Side-chain replacements in a minibinder against a DUF302 protein

The surface covered by the binder lay mostly at the end of the target chain, where a helix ran into a proline-containing, hydrophobic tail beside a loop and the edge of a sheet. The target was a DUF302 domain-containing protein from Brachymonas, possibly one domain of it. Every structure and every effect on binding described here was computed, not measured.

Target sequence: MPLPSYALTVELQRPLSAALADVRQALEAEGLQILHVVELQEGLMPQAPAQQLLALWAPPLADAMQAEPQLGALLPLGAYVVAVAPNHTHVALQDPMLLAAQTRNREVHKACKTLYVSLRRVVDRLMLGPPITF

Starting binder sequence: MKKLKERYSEKQLKELAKAAAKQIRRNIAKPLSKEELIDRVILHFARYNGDVFTKKEIEELLQ

Structure prediction before any mutation:
């Protein structure tokens, strides 16, 4: 059995602060919200890199939670943005299809599929950069 | 809803494809093979312009 993917990722050639700005803009453009920035205390990760852990929200999650309240134990969706090097930032967004894999509830599946499309488009925006015009 | 091939000359399409390729290389921290770059230029046109190009078409534009 293949190991399931749990994250949609991209490697950006820019410093953390610029990558975070682009991530926020891409999330907003695709209808996601950052509910909270979760700070990891220094003592929790020895020699921790520059990083942010983000708690994400999107409207399809409300439908999923209403259909299956215990799904809330797996939420909010996480994102992790970390400096690999001064001009190299790793972005990882939780793959919502892992949530869908935990249940047979069709309303949860529908919400997760919608959310996956949105998150894929976020990753695409980060990878491609802005549209090019003459 | 015009296709890029209908809106732009071959010279303009080459300029557009090359600009997209250059931007993608600047954005991504890892080296991209020629095939990977072509795939991403295809994605750029599909996502932003709604126009699906073949690998051969993009390869020719990037010459």
């Amino acid at each position: 059995m293949p190991l399931p993917s749990y994250a949609l990722t991209v490697e950006l050639q820019r410093p953390l602060s610029a990558a975070l700005a682009d991530v926020r803009q891409a999330l907003e453009a695709e209808g996601l919200q950052i509910l909270h920035v979760v700070e990891l205390q220094e003592g929790l990760m020895p020699q921790a890199p520059a990083q942010q852990l983000l708690a994400l929200w999107a409207p399809p999650l409300a439908d999923a939670m209403q259909a299956e309240p215990q799904l809330g134990a797996l939420l909010p969706l996480g994102a992790y943005v970390v400096a690999v090097a001064p001009n190299h930032t790793h972005v990882a967004l939780q793959d919502p299809m892992l949530l869908a894999a935990q249940t047979r509830n069709r309303e949860v599946h529908k919400a997760c599929k919608t959310l996956y499309v949105s998150l894929r488009r976020v990753v695409d925006r980060l990878m491609l950069g802005p549209p090019i015009t003459f | 809803m015009k296709k890029l091939k209908e809106r732009y000359s071959e010279k303009q399409l080459k300029e557009l494809a090359k600009a997209a390729a250059k931007q993608i290389r600047r954005n991504i921290a890892k080296p991209l093979s020629k095939e990977e770059l072509i795939d991403r230029v295809i994605l750029h046109f599909a996502r932003y312009n709604g126009d699906v190009f073949t690998k051969k078409e993009i390869e020719e534009l990037l010459q």

The first helix of the 63-residue binder lay along the target's tail, from Gly129 to Phe134. The loop that followed met target Glu11, Gln13 and His88, and the second helix faced target Asp124, Met127 and Leu128. Each step altered the binder and was compared with the reference, the best design up to that point, initially the starting sequence.

The first step was Asn27Ile + Ala29Arg. Asn27 hydrogen-bonded to target Arg14 and the backbones of target Gln13 and Met127, while Ala29 paired its backbone with target Glu11 and touched Gln13 and His88. The variant was predicted to bind far worse, and no reliable pose emerged. Isoleucine cannot form side-chain hydrogen bonds, and arginine may have crowded the sheet edge, so either could have been responsible.

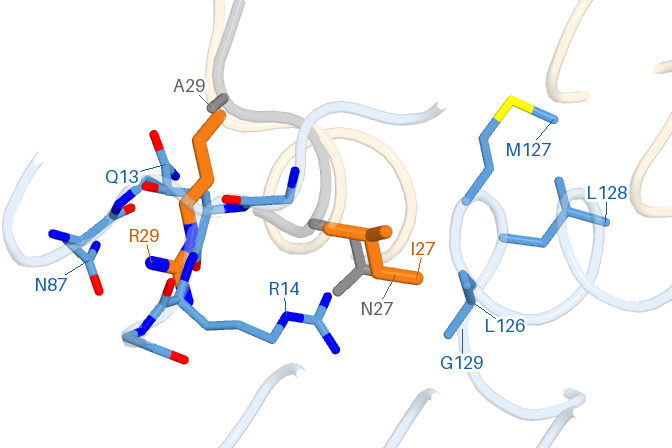
Asn27Ile + Ala29Arg overlaid on the reference pose near target Gln13, Arg14, His88 and Met127, with old side chains gray, new ones orange and target residues blue. Throughout, dashed lines are the polar contacts of just the one model drawn; some don't hold up in repeat predictions, and the text doesn't count them.

Next came Ile28Leu + Arg47His. Ile28, in the loop, rested on target Met127. Arg47, in the second helix, formed a salt bridge with target Asp124 and touched Leu128, but lay near the positive Arg121. The modelled interface improved, and this design became the reference. Leu28 kept the Met127 contact, while His47 gave up the salt bridge and lay against target Arg121, Arg125 and Leu128. A mostly neutral ring may have suited this arginine-rich patch better than another positive charge, although neither replacement was tested alone.

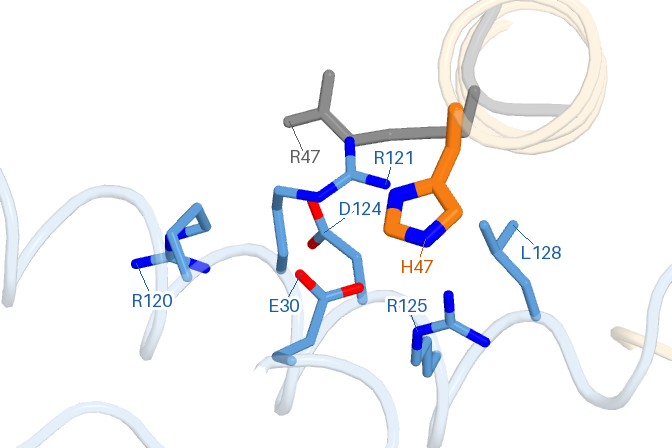
Arg47His with target Arg121, Asp124, Arg125 and Leu128.

Leu43Met changed a second-helix residue that sat against target Asp124 and Leu128. It was predicted to be harmful. Methionine touched target Met127 instead of those two, suggesting that branched leucine fitted this stretch of helix better than a longer, flexible chain.

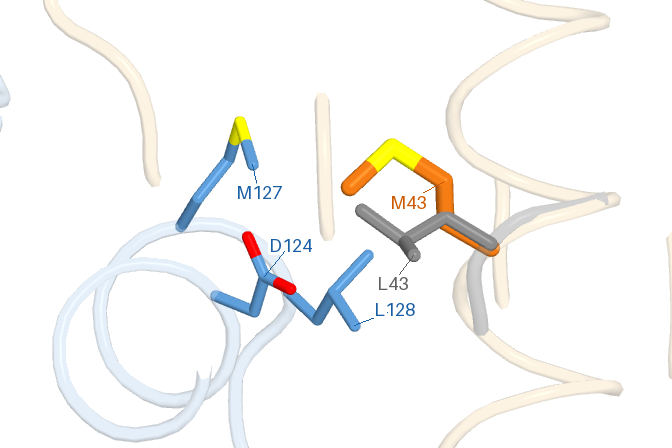
Leu43Met with target Asp124, Met127 and Leu128.

Ile24Lys + Asn27Arg altered the first helix, where Ile24 contacted target Leu128 and Asn27 bonded to target Gln13, Arg14 and Met127. Predicted binding was much worse, and the binder could not be placed with confidence. Lysine brought charge to a hydrophobic contact, and arginine put a positive group near target Arg14. Both were plausible causes.

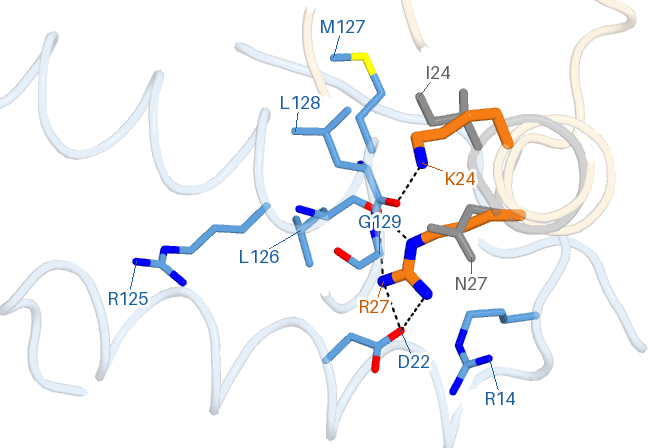
Ile24Lys + Asn27Arg near target Arg14, Met127 and Leu128.

In Arg40Leu + Tyr48Met, both positions belonged to the second helix. Arg40 leaned on target Met127, and Tyr48 covered target Leu128, Pro130 and Pro131 while hydrogen-bonding to the Gly129 backbone. The modelled interface deteriorated. Leu40 reached both Met127 and Leu128, but Met48 only grazed target Pro131 and Ile132, and binder His47 lost contact with the two target arginines. Removal of the tyrosine's ring and hydroxyl was the likelier cause, though it was not isolated.

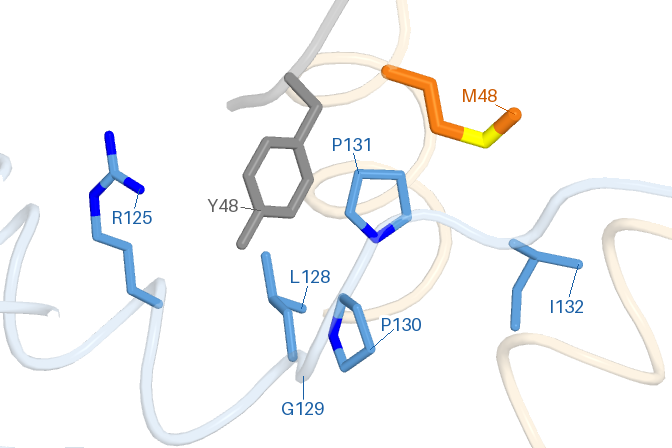
Tyr48Met with target Leu128, Gly129, Pro130, Pro131 and Ile132.

The following step, Leu28Gln + His44Trp, replaced a loop residue on target Met127 and a second-helix residue on target Leu128 and Pro131. This pair was predicted to be very harmful. Gln28 hydrogen-bonded to the Met127 backbone, and Trp44 added a contact with target Ile132. However, binder Asn27 lost its own bond to Met127, and binder Ala29 its backbone pairing with target Glu11. Competition from glutamine or the bulk of tryptophan may have shifted the loop.

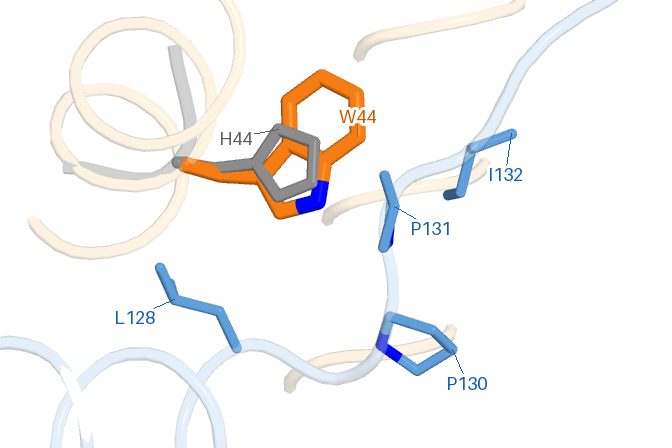
His44Trp with target Leu128, Pro130, Pro131 and Ile132.

Ala19Ile + Leu43Pro involved both helices, with Ala19 touching target Ile132 and Leu43 touching target Asp124 and Leu128. The design was predicted to bind far worse and had no dependable pose. Proline lacks the amide hydrogen that a helix needs and probably distorted the second one, although crowding by isoleucine could also have contributed.

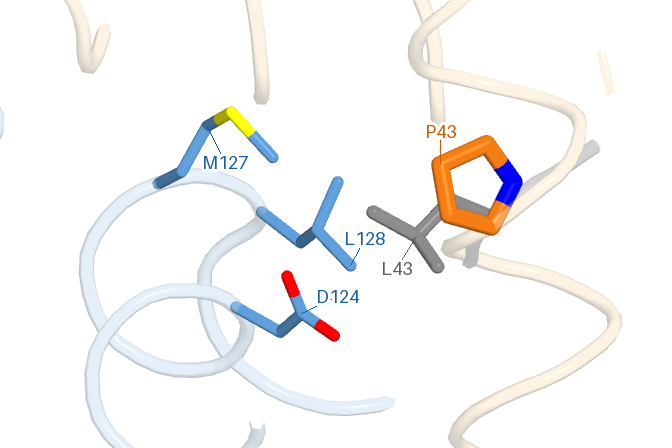
Ala19Ile + Leu43Pro, viewed at position 43 with target Asp124, Met127 and Leu128.

Ala20Thr enlarged a first-helix residue that only brushed target Ile132. The replacement was predicted to be harmful. Threonine remained just as marginal, but contacts shifted elsewhere: binder His44 gained a hydrogen bond to the target Pro130 backbone, while binder Leu43 left target Asp124 and Tyr48 left Leu128. A beta-branched side chain may have disturbed the packing of the helices.

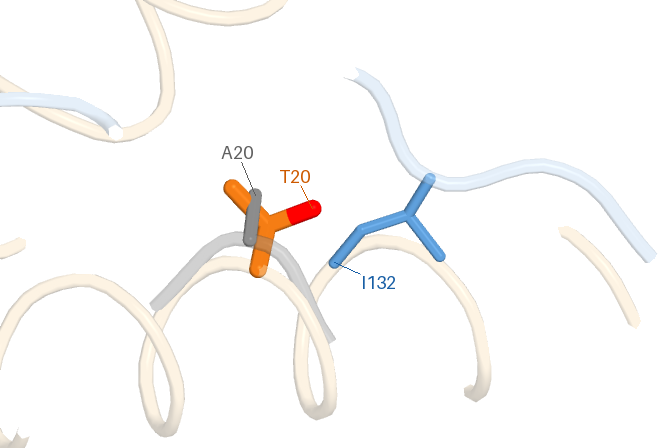
Ala20Thr with target Ile132.

Arg26Ser shortened a residue at the end of the first helix that made only glancing contact with target Gln13. It was predicted to be harmless but no help, so the reference stood. Serine touched Gln13 just as lightly, suggesting that the long side chain had contributed little.

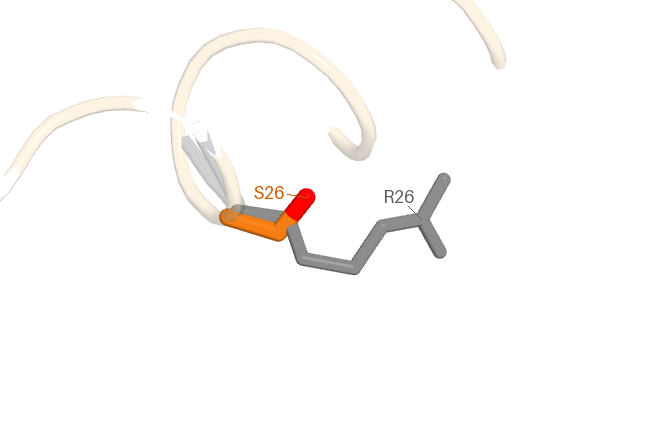
Arg26Ser, with no target residue near enough to be drawn.

Ala29Val returned to the loop, where alanine paired its backbone with target Glu11 and, in this reference, touched Glu11 and His88. The variant was predicted to bind better and became the reference. Valine preserved those interactions and also reached target Gln13. Its compact, branched side chain favors an extended backbone and probably filled the space beside the target strand without disturbing the pairing.

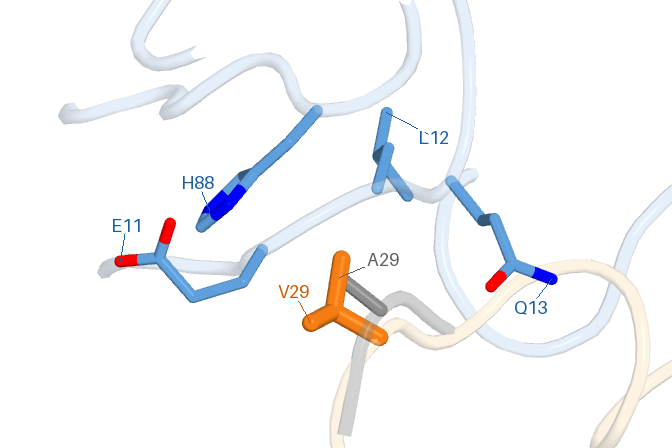
Ala29Val with target Glu11, Leu12, Gln13 and His88.

Ile24Glu changed the first-helix residue that now lay against both target Met127 and Leu128. The modelled interface deteriorated severely, leaving no trustworthy pose. Burying a carboxylate against two nonpolar side chains was probably costly. Together with the earlier lysine variant, this suggested that the position needed a hydrophobic residue.

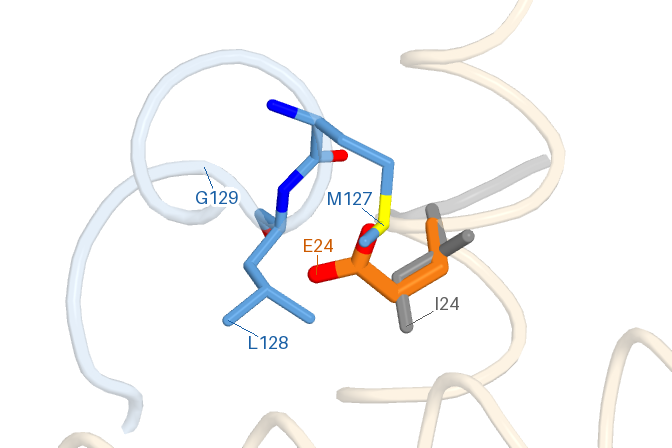
Ile24Glu overlaid on the reference pose near target Met127, Leu128 and Gly129.

Gln23His replaced a first-helix residue that hydrogen-bonded to the backbones of target Leu128 and Pro130 and lay against Gly129 and Pro130. It was predicted to bind much worse. Histidine made neither bond and touched only target Ile132. Its rigid ring apparently could not match the reach and geometry of the glutamine amide at the point where the target helix ended.

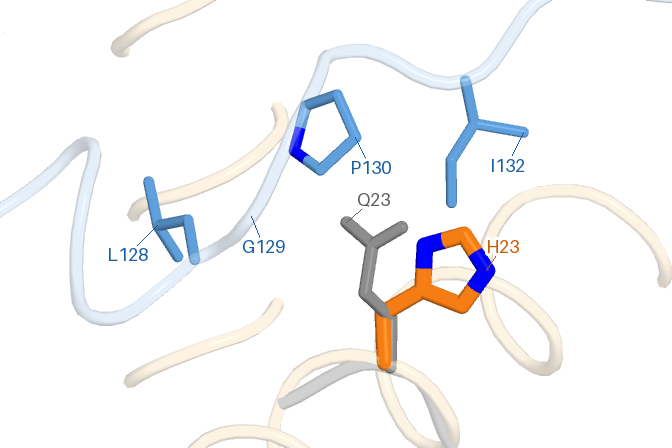
Gln23His with target Leu128, Gly129, Pro130 and Ile132.

Leu28Phe + Val29Phe enlarged two loop residues, the first resting on target Met127 and the second on target Glu11, Gln13 and His88. The pair was predicted to be strongly harmful. Both rings kept those side-chain contacts, and Phe29 added target Leu12. Yet position 29 lost its backbone pairing with Glu11, and binder Arg26 and Asn27 lost their backbone bonds to Gln13. The added bulk probably held the loop away from the target backbone.

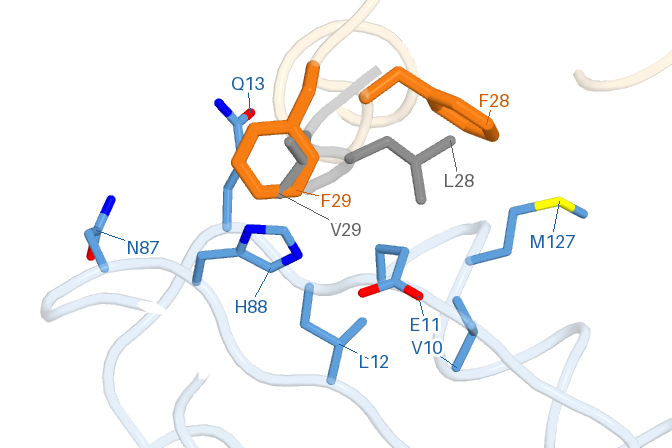
Leu28Phe + Val29Phe with target Glu11, Leu12, Gln13, His88 and Met127.

Leu16Met + Arg25Asn altered the first helix, where Leu16 contacted target Ile132 and Phe134 and Arg25 scarcely reached target Gln13. The modelled interface was essentially unchanged, and the reference was retained. Methionine kept both contacts and asparagine stayed peripheral, suggesting that the tail accepted either hydrophobic side chain at position 16.

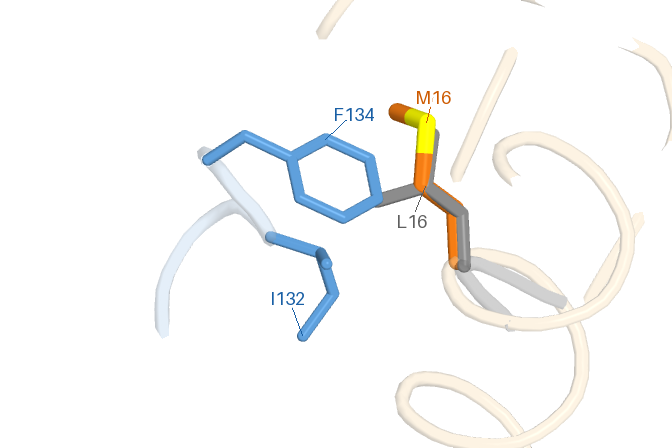
Leu16Met with target Ile132 and Phe134.

His44Asn changed a second-helix residue that, in this reference, touched target Leu128 and Ile132. The replacement was predicted to be helpful and was carried into a new reference. Asparagine retained only the Leu128 contact, so the contacts did not explain the gain. It may simply have fitted the available space better.

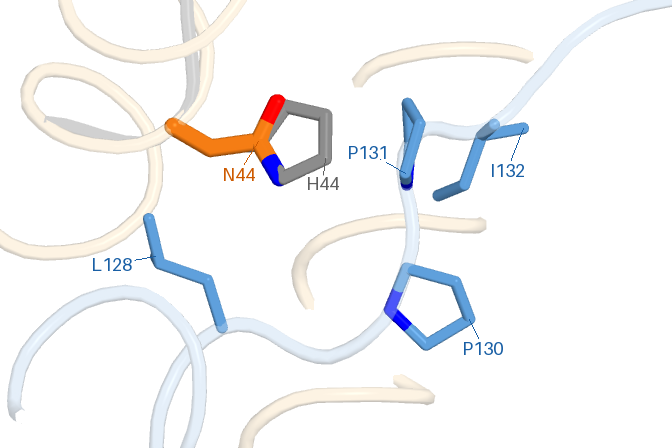
His44Asn with target Leu128, Pro130, Pro131 and Ile132.

Glu10Lys + Pro31Lys placed lysines in the first helix and the loop, at positions without persistent target contact. The variant was predicted to bind about as well as the reference and was not adopted. Neither lysine engaged the target steadily, which probably explained why the added charge mattered little.

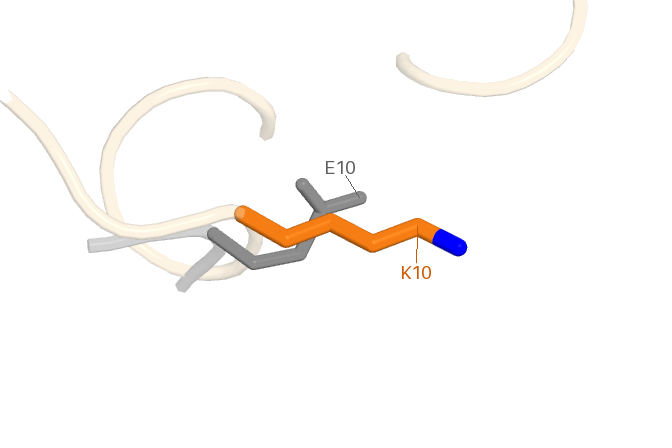
Glu10Lys, with no target residue near enough to be drawn.

Arg26Gln + Asn44Thr replaced one residue whose backbone bonded to target Gln13 and another that rested on target Leu128. The modelled interface deteriorated. Gln26 kept the backbone bond, but Thr44 hardly reached Leu128, and binder Ile24 lost contact with target Met127. Since position 26 had tolerated serine, threonine was the likelier cause, implying that small size alone was not enough at position 44.

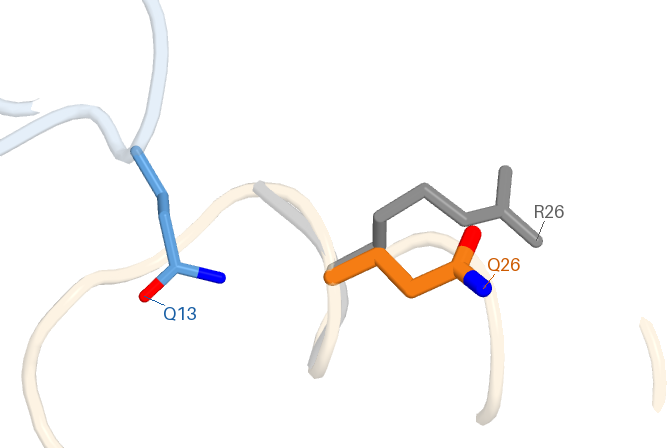
Arg26Gln with target Gln13.

The best design overall carried Ile28Leu + Ala29Val + His44Asn + Arg47His. It was predicted to bind far better than the starting design, with a confidently modelled interface.

Final binder sequence: MKKLKERYSEKQLKELAKAAAKQIRRNLVKPLSKEELIDRVILNFAHYNGDVFTKKEIEELLQ

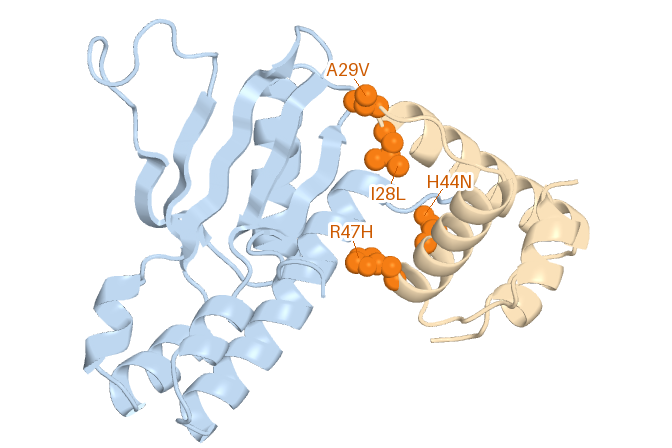
The final complex, with the target pale blue, the binder pale orange and side chains that differ from the start as orange spheres.

For this target, the predictions favored a binder that combined hydrogen bonds to exposed backbone with closely fitted hydrophobic contacts. Binder Gln23 and Tyr48 bonded to the backbone where the target helix became the tail, and binder Asn27 linked that helix to target Gln13 and Arg14. Aliphatic side chains at binder positions 24, 28 and 43 lay along target Asp124, Met127 and Leu128. Position 29 favored valine, which filled space while preserving the pairing with target Glu11. Asparagine was preferred at position 44, and histidine at 47, introduced together with Leu28, appeared to suit target Arg121 and Arg125. Leucine or methionine served at position 16 against target Ile132 and Phe134, while positions 10, 25, 26 and 31 tolerated change.

The predictions argued against charge at binder position 24, histidine at 23, threonine at 20 and methionine at 43. With less certainty, because the replacements came in pairs, they also disfavored losing Asn27 or Tyr48, bulky residues at 28, 29 or 44, and proline in the second helix. Extra contacts did not compensate when the loop's backbone hydrogen bonds were lost.